Student: The target is a GGDEF domain-containing protein from Acinetobacter, possibly just one domain of it, and the site is a largely helical patch with neighbouring loops near the end of the chain. The binder is a 74-residue minibinder.

Target sequence: MSHQARHDGLTQLPNREYFHQMLAQSFAQGTQDSIALLFIDNDNFKEINDRHGHAAGDAVLLEMAKRLRQALNQHDFVSRLGGDEFAIIVKNIEDHHDLIRISENLLHCCRQPLIFNHHPIYFSFSIGIALAQSASSPEMLINNADMAMYKAKQLAQHWYIFAEHGRMAKG

Starting binder: NELRRIISEVRAAAEIVRERGNGGEEDVRKAVEEFAKESFRRFRRYAKEEGFNEELFDAYLEAIFELKKALAAN

Modelled complex:
């Protein structure tokens, strides 16, 4: 229940446990039809750490946390699950066009480099997306988003949406 | 190969769920969801060893879709 028990020590975003609680709460309240889950994973986090050191990697995670929060509405839930992975619960989604617009905005806001020790560090991420309306439970919503993110990462695409028929939309 | 075996297992699970007609029951739903999660974990493990193959992953996703469709149909 304390802030420390529910928040990531580095970014101060909600942690993995808090994310799972919020997702389950959204399903229990019957609001799942208007939410989507976005999984975000940094494409080159290991390379950043290897090239610039772990302090640079931490700075990238902090900058990602900042930019993600700035690009989203106040009611959207942003969390860090660990490592270089983030999860976002986006609300008031009406269709795939909303998801595409949000995903492109997130990618656009993160195109600017991070200046760390007077040097630019470029980073990018991949987004796996699933609509709650296409999932029977919070657990399946998570699995759907995870499968979409896996495909995005494997094919070096910016985002994939897990569609209702198991088919992916991509950009 | 092991990836094709995983796909066949998911397809077989979809047939079982489709034949039983009890996809709405909570215990069945949870068991199917756990099976799907484990199948994805197994797929990733073997894909890491054998190399990612988009055609095999797309076949896996289609199998998962059929399983979920069978579950929703009761």
């Amino acid at each position: 229940m304390s802030h420390q028990a529910r928040h990531d020590g580095l970014t101060q975003l909600p942690n993995r446990e808090y994310f799972h609680q919020m997702l389950a709460q959204s399903f229990a309240q019957g609001t799942q039809d208007s939410i989507a889950l976005l999984f975000i994973d940094n494409d080159n986090f290991k390379e950043i750490n290897d090239r610039h050191g772990h302090a640079a990697g931490d700075a990238v995670l902090l900058e990602m946390a900042k930019r993600l929060r700035q690009a989203l509405n106040q009611h959207d839930f942003v969390s860090r699950l660990g490592g270089d992975e983030f999860a976002i619960i986006v609300k008031n989604i009406e269709d795939h066009h909303d998801l595409i617009r949000i995903s492109e905005n997130l990618l656009h806001c993160c195109r600017q480099p991070l200046i760390f020790n007077h040097h630019p560090i470029y980073f990018s991420f991949s987004i796996g997306i699933a609509l709650a309306q296409s999932a029977s439970s919070p657990e399946m919503l998570i699995n759907n988003a995870d499968m979409a993110m896996y495909k995005a990462k494997q094919l070096a695409q910016h985002w994939y949406i897990f569609a209702e028929h198991g088919r992916m939309a991509k950009g | 190969n092991e990836l094709r075996r995983i796909i066949s297992e998911v397809r077989a699970a979809a047939e079982i769920v489709r034949e039983r007609g009890n996809g709405g029951e909570e215990d069945v739903r949870k068991a199917v969801e756990e099976f799907a999660k484990e199948s994805f974990r197994r797929f990733r493990r073997y894909a890491k060893e054998e190399g990612f193959n988009e055609e095999l992953f797309d076949a896996y996703l289609e199998a998962i879709f059929e399983l979920k469709k069978a579950l929703a149909a009761n």

Tutor: All structures and binding effects here are computed predictions, not experimental findings. Each round is compared with the baseline, the best design so far. Residues numbered up to 74 are the binder's, and higher numbers are the target's.

Student: Phe40, in helix 2, rests against Asp146, Met147 and Tyr150. What happens to binding with Phe40→Lys?

Tutor: It probably deteriorates. Lysine forms a salt bridge with Asp146 and a hydrogen bond with Asn143, but loses Tyr150, while Glu33 loses its contacts too. The new polar bonds apparently cannot replace the ring's packing.

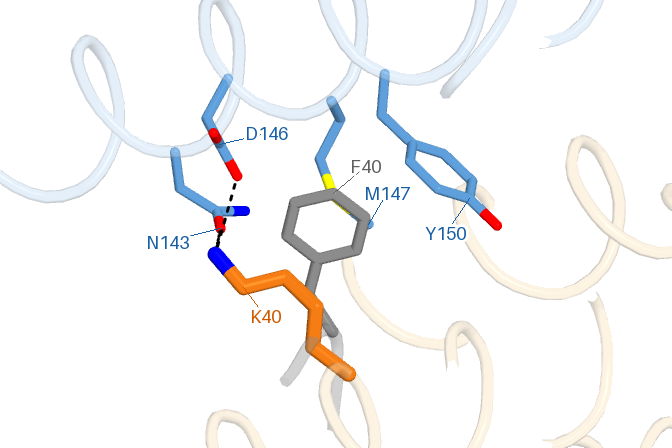
Phe40→Lys beside Asn143, Asp146, Met147 and Tyr150, with the old side chain gray, the new one orange and target residues blue. The close-ups each come from a single predicted structure, whose polar contacts are dashed; a bond that most other predictions lack is treated as absent in the text.

Student: In helix 3, Glu54 lies against Lys151 and Leu155, and Tyr60 grazes Met147. Does Glu54→Asn + Tyr60→Glu weaken binding?

Tutor: Yes, greatly, by prediction. No reliable bound arrangement emerges, so there are no contacts to interpret. Removing an acid near lysine or adding one near methionine could each be costly.

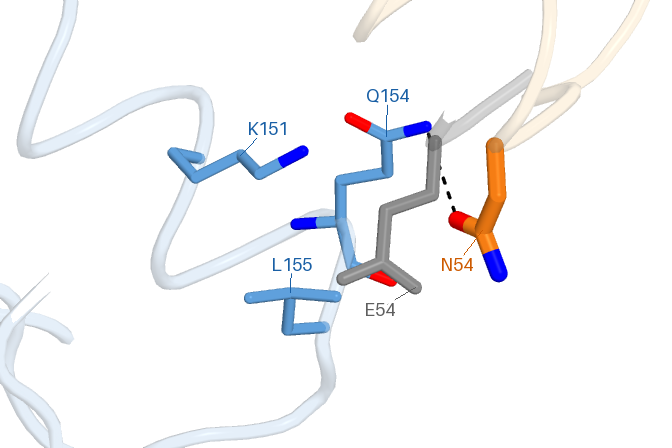
Glu54→Asn with Lys151, Gln154 and Leu155.

Student: Phe57, in helix 3, contacts Tyr150 and Lys151. True or false: Phe57→Tyr strengthens binding.

Tutor: False; predicted binding is essentially unchanged. Tyrosine keeps that packing and hydrogen-bonds to the backbone of Met147. The hydroxyl may only recover what it costs to take it out of water.

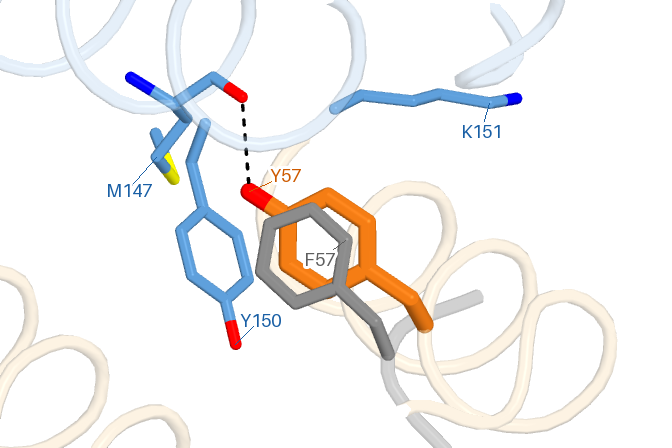
Phe57→Tyr with Met147, Tyr150 and Lys151.

Student: Arg29, in helix 2, just brushes Ser136. I wonder whether Arg29→Gln makes a weaker binder.

Tutor: Not weaker, just about equivalent in the prediction. Glutamine has no lasting target contact, and Phe65 slips off His165. Position 29 seems too peripheral to matter much.

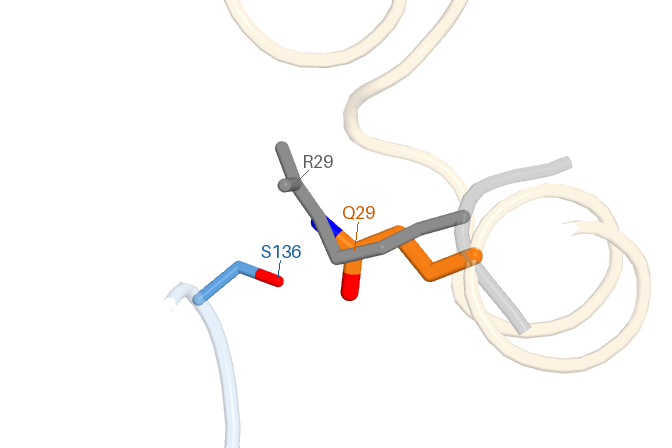
Arg29→Gln near Ser136.

Student: Lys37, in helix 2, leans on Asn143, and Glu62, in helix 3, skims His165. What happens with Lys37→Phe + Glu62→Asp?

Tutor: Binding probably improves, and both mutations enter the baseline. Phe37 spreads over Glu139, Met140 and Asn143, and Asp62 meets His165. Phe65 leaves His165, and Lys68 trades its hydrogen bond with Asn144 for one with the Ser134 backbone. The ring's broader coverage is a plausible reason, though neither mutation is tested alone.

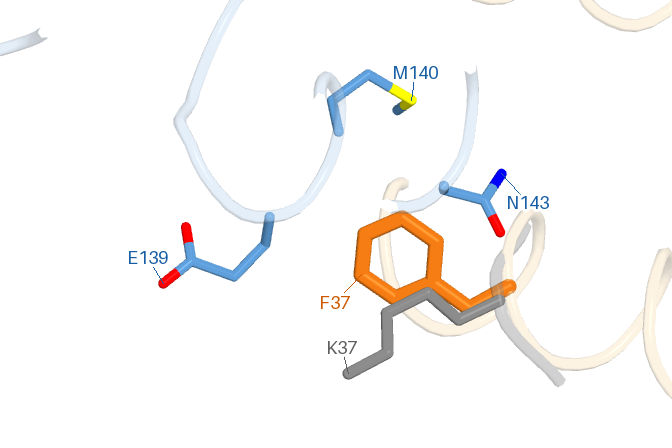
Lys37→Phe with Glu139, Met140 and Asn143.

Student: Asp58, in helix 3, forms a salt bridge with Lys151. Does Asp58→Thr weaken binding?

Tutor: Yes, it is predicted to be far weaker. Threonine hardly reaches Lys151 and has no charge to offer it, which suggests the salt bridge matters a great deal.

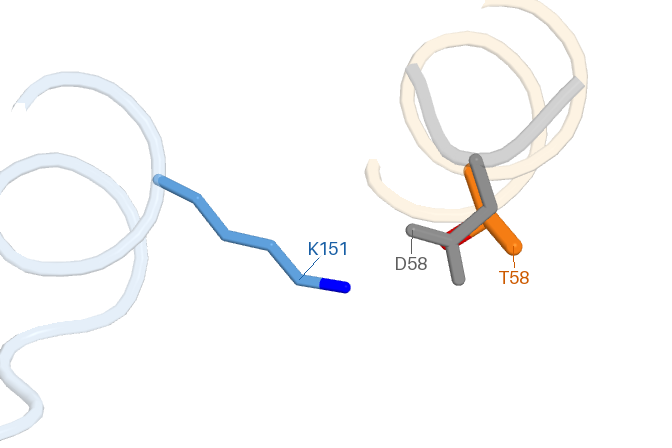
Asp58→Thr beside Lys151.

Student: Phe65, in helix 3, sits against Glu164. True or false: Phe65→Ala strengthens binding.

Tutor: False; modelled binding stays about the same, so phenylalanine remains. Alanine touches His165 instead. A large ring seems to add little against this target loop.

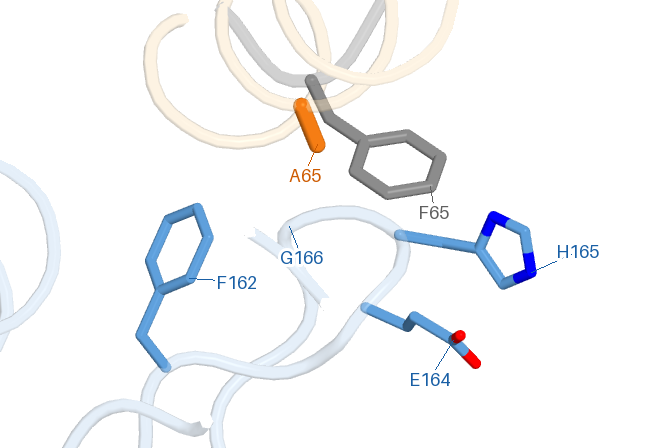
Phe65→Ala with Phe162, Glu164, His165 and Gly166.

Student: Glu33, in helix 2, hydrogen-bonds to Ser136 and touches Met140, while Phe37 covers Glu139, Met140 and Asn143. Would Glu33→Ala + Phe37→Leu make a weaker binder?

Tutor: Yes, a weaker one is expected. Ala33 keeps Met140 but loses the hydrogen bond, and Leu37 only grazes Asn143. Tyr60 settles onto Met147, apparently without compensating. Either loss could be responsible.

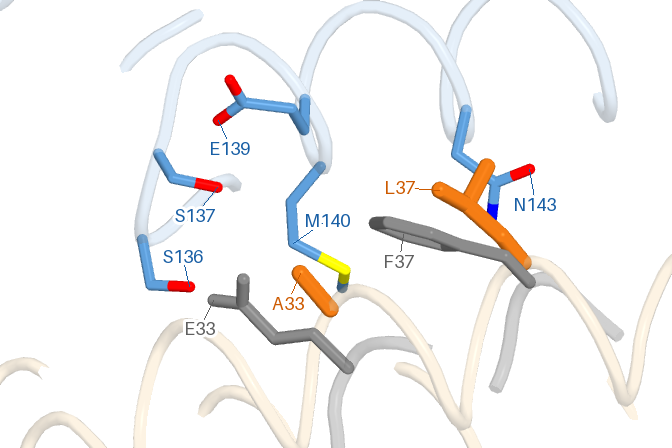
Glu33→Ala + Phe37→Leu with Ser136, Ser137, Glu139, Met140 and Asn143.

Student: Glu54 now has a salt bridge to Lys151 as well as lying against it and Leu155. Leu61, in helix 3, contacts Met147. What happens with Glu54→Phe + Leu61→Val?

Tutor: Binding probably deteriorates sharply, and no dependable complex is predicted. Phenylalanine cannot pair with lysine's charge, and valine is shorter and less suited to a helix than leucine. Their effects cannot be separated.

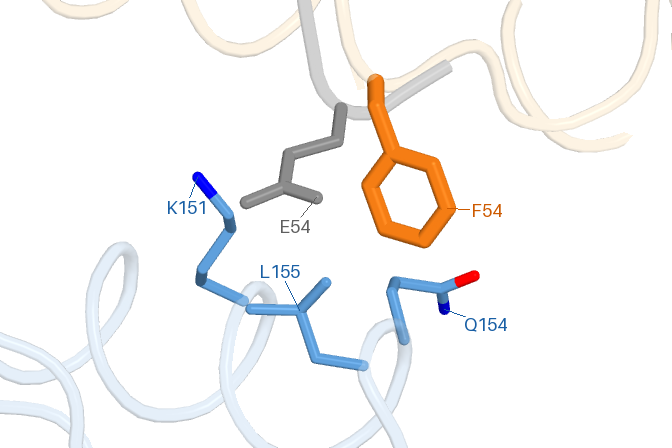
Glu54→Phe with Lys151, Gln154 and Leu155.

Student: Back to Asp58 and its salt bridge with Lys151. Does Asp58→Ser weaken binding?

Tutor: Yes, the computed drop is large. Serine, like threonine, scarcely contacts Lys151. Since serine is unbranched, the missing charge explains both results better than threonine's shape does.

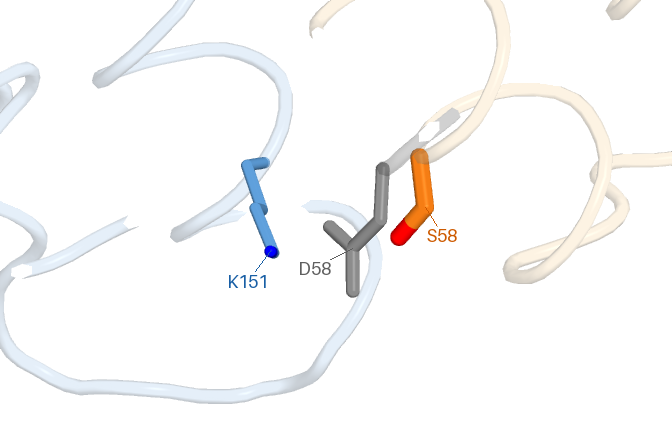
Asp58→Ser beside Lys151.

Student: Glu50, in helix 2, makes no consistent contact with the target. True or false: Glu50→Asp strengthens binding.

Tutor: False; predicted binding is essentially level. Aspartate also stays clear of the target, so shortening this acid presumably changes little at the interface.

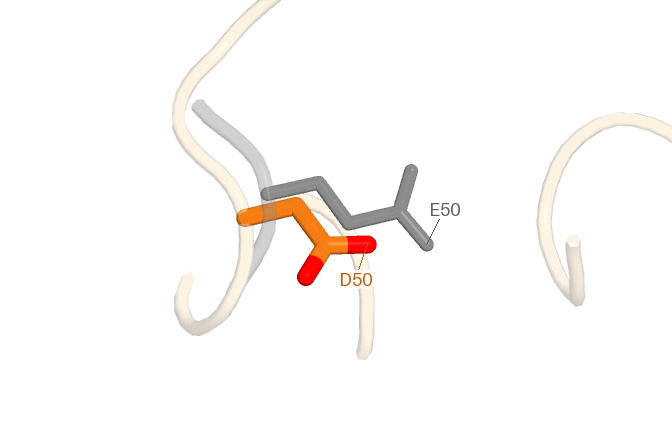
Glu50→Asp, with no target residue close enough to be drawn.

Student: Lys68, in helix 3, rests on Ser134 and hydrogen-bonds to its backbone. I wonder whether Lys68→Gln makes a weaker binder.

Tutor: Not weaker; far stronger, in fact, by prediction, and it joins the baseline. Gln68 hydrogen-bonds to Asn144 and the Ser136 backbone and lies against Met140, while Leu61 gains contact with Tyr160. An amide can both donate and accept hydrogen bonds, whereas lysine only donates. Being neutral, it is probably also easier to bury beside methionine.

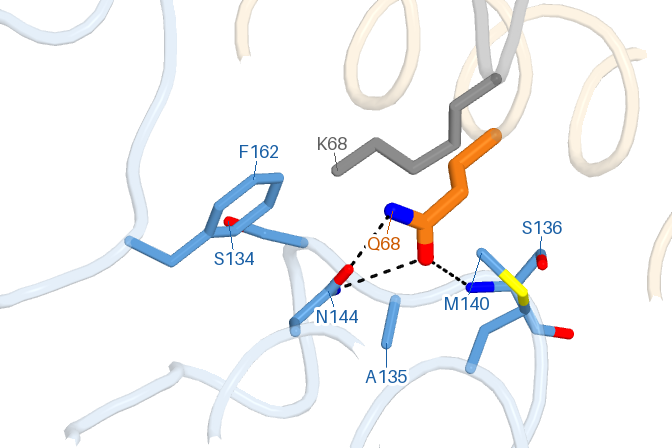
Lys68→Gln with Ser134, Ala135, Ser136, Met140, Asn144 and Phe162.

Student: Phe57 now contacts Met147, Tyr150 and Lys151, and Ile64, also in helix 3, touches Met147. What happens with Phe57→Tyr + Ile64→Leu?

Tutor: Binding probably deteriorates. Both keep their packing, and Tyr57 again bonds to the Met147 backbone. Asp62 gains a hydrogen bond to His165, and Phe65 moves from Glu164 to Ser134. These contacts don't explain the decline. Tyr57 was neutral earlier, which casts suspicion on Leu64, but that was a different baseline.

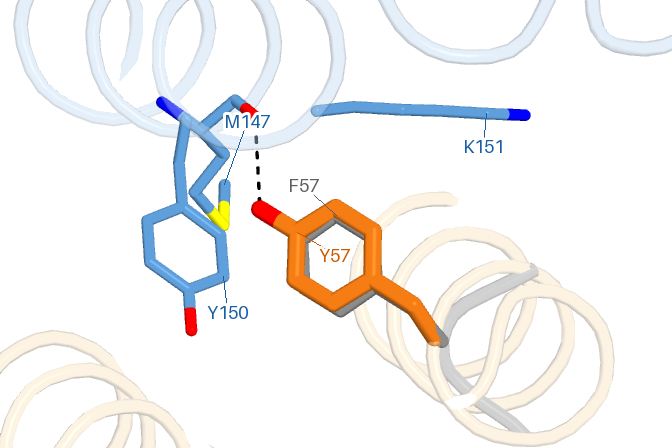
Phe57→Tyr with Met147, Tyr150 and Lys151.

Student: Glu33 now hydrogen-bonds to Ser137, touches Met140 and sits near the similarly charged Glu139. Phe52, in the loop between helices 2 and 3, contacts Tyr150, Gln154 and Leu155. Does Glu33→Tyr + Phe52→Ser weaken binding?

Tutor: Yes, it is modelled as weaker. Tyr33 lies against Glu139 and Met140 without the hydrogen bond, Ser52 makes no lasting contact, and Phe37 loses its packing. Glu54 gains contacts and Glu66 ends up near the like charge of Glu164. Losing packing at both ends of the site may outweigh any relief from repulsion at 33.

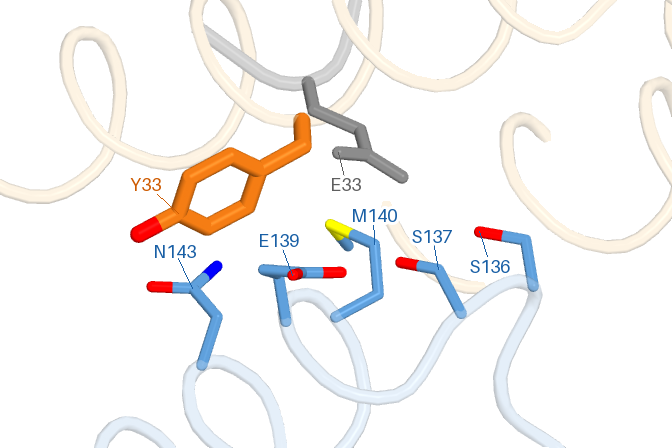
Glu33→Tyr with Ser136, Ser137, Glu139, Met140 and Asn143.

Student: Arg44, in helix 2, lies along Tyr150. True or false: Arg44→Phe strengthens binding.

Tutor: False; predicted binding gets much weaker. Phe44 still touches Tyr150, and Ile64 gains Phe162, but Phe40 loses Asp146 and Tyr150, and Glu54 loses a salt bridge with Lys170. A rigid ring may disturb its neighbours where flexible arginine fits. Charge could matter too, since Arg44 pairs with Asp146 in the starting design.

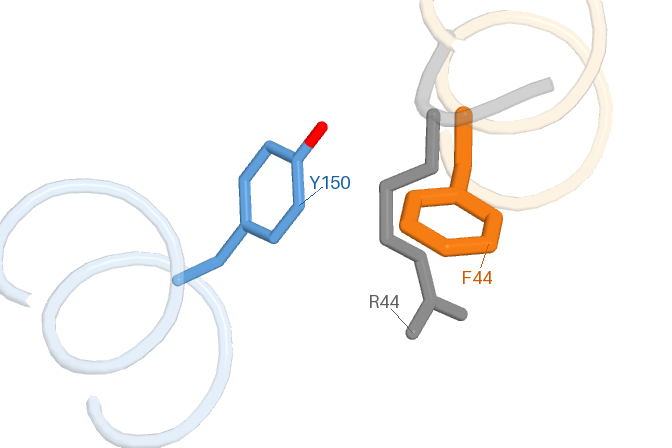
Arg44→Phe beside Tyr150.

Student: Arg44 contacts Tyr150, and Tyr60 rests on Met147. Would Arg44→Tyr + Tyr60→Met make a weaker binder?

Tutor: Yes, a far weaker one is expected. Tyr44 touches Tyr150 and hydrogen-bonds to Gln154, but Met60 has no stable contact. Helix 3 gains some packing elsewhere, while Glu33 loses its bond to Ser137 and Phe37 leaves Glu139. This fits a poor tolerance for rings at 44, though the change at 60 may contribute.

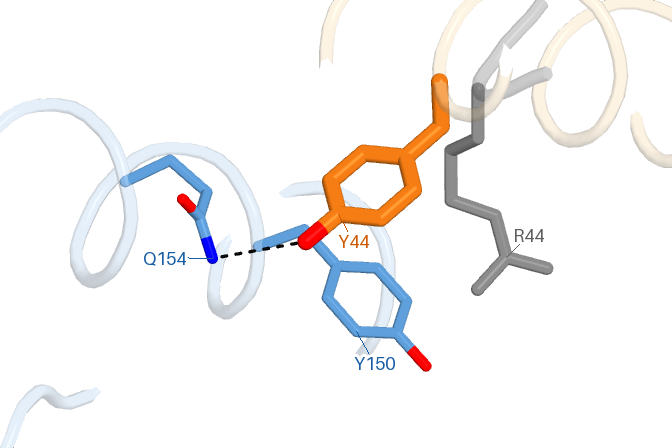
Arg44→Tyr with Tyr150 and Gln154.

Student: Phe37 covers Glu139, Met140 and Asn143, and Phe52 covers Tyr150, Gln154 and Leu155. What happens with Phe37→Gly + Phe52→Met?

Tutor: Binding probably deteriorates greatly. Gly37 only brushes Asn143, Met52 keeps Tyr150 and Leu155 but loses Gln154, and Glu54 loses its salt bridge with Lys170. Glycine removes a packing surface and may loosen the helix, although methionine could share the blame.

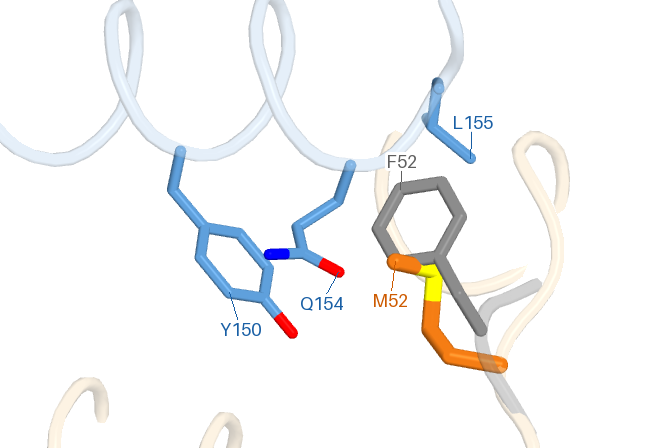
Phe52→Met with Tyr150, Gln154 and Leu155.

Student: Which design comes out best overall?

Tutor: The one carrying Lys37→Phe + Glu62→Asp + Lys68→Gln. It is predicted to bind far better than the start, and its interface is modelled with confidence.

Final binder: NELRRIISEVRAAAEIVRERGNGGEEDVRKAVEEFAFESFRRFRRYAKEEGFNEELFDAYLDAIFELQKALAAN

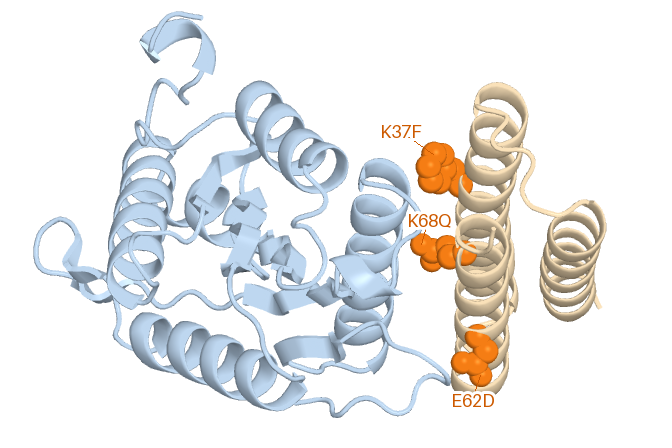
The final complex, with the target pale blue, the binder pale orange and side chains that differ from the start as orange spheres.

Student: So what does this target want from a binder?

Tutor: The predictions favor a nonpolar core around Met147 and Tyr150, supplied by Phe40, Phe57, Tyr60, Leu61 and Ile64, with polar partners around it. The clearest preferences, from single mutations, are a neutral amide at 68 reaching Ser136 and Asn144, an acid at 58 facing Lys151, phenylalanine over lysine at 40, and arginine over phenylalanine at 44.

Paired mutations suggest, less firmly, keeping rings at 37 over Met140 and at 52 by Leu155, Glu54 near Lys151 and Lys170, and Glu33 by the target's serines. Asp62 accompanies an improvement, but its own contribution is unknown. Positions 29, 50 and 65 tolerate the substitutions tried, as does 57 when changed alone.

The predictions argue against neutralizing 58, putting a ring at 44, shrinking the flanking rings, or trading core packing for polar bonds. An extra hydrogen bond or salt bridge does not by itself mean stronger predicted binding.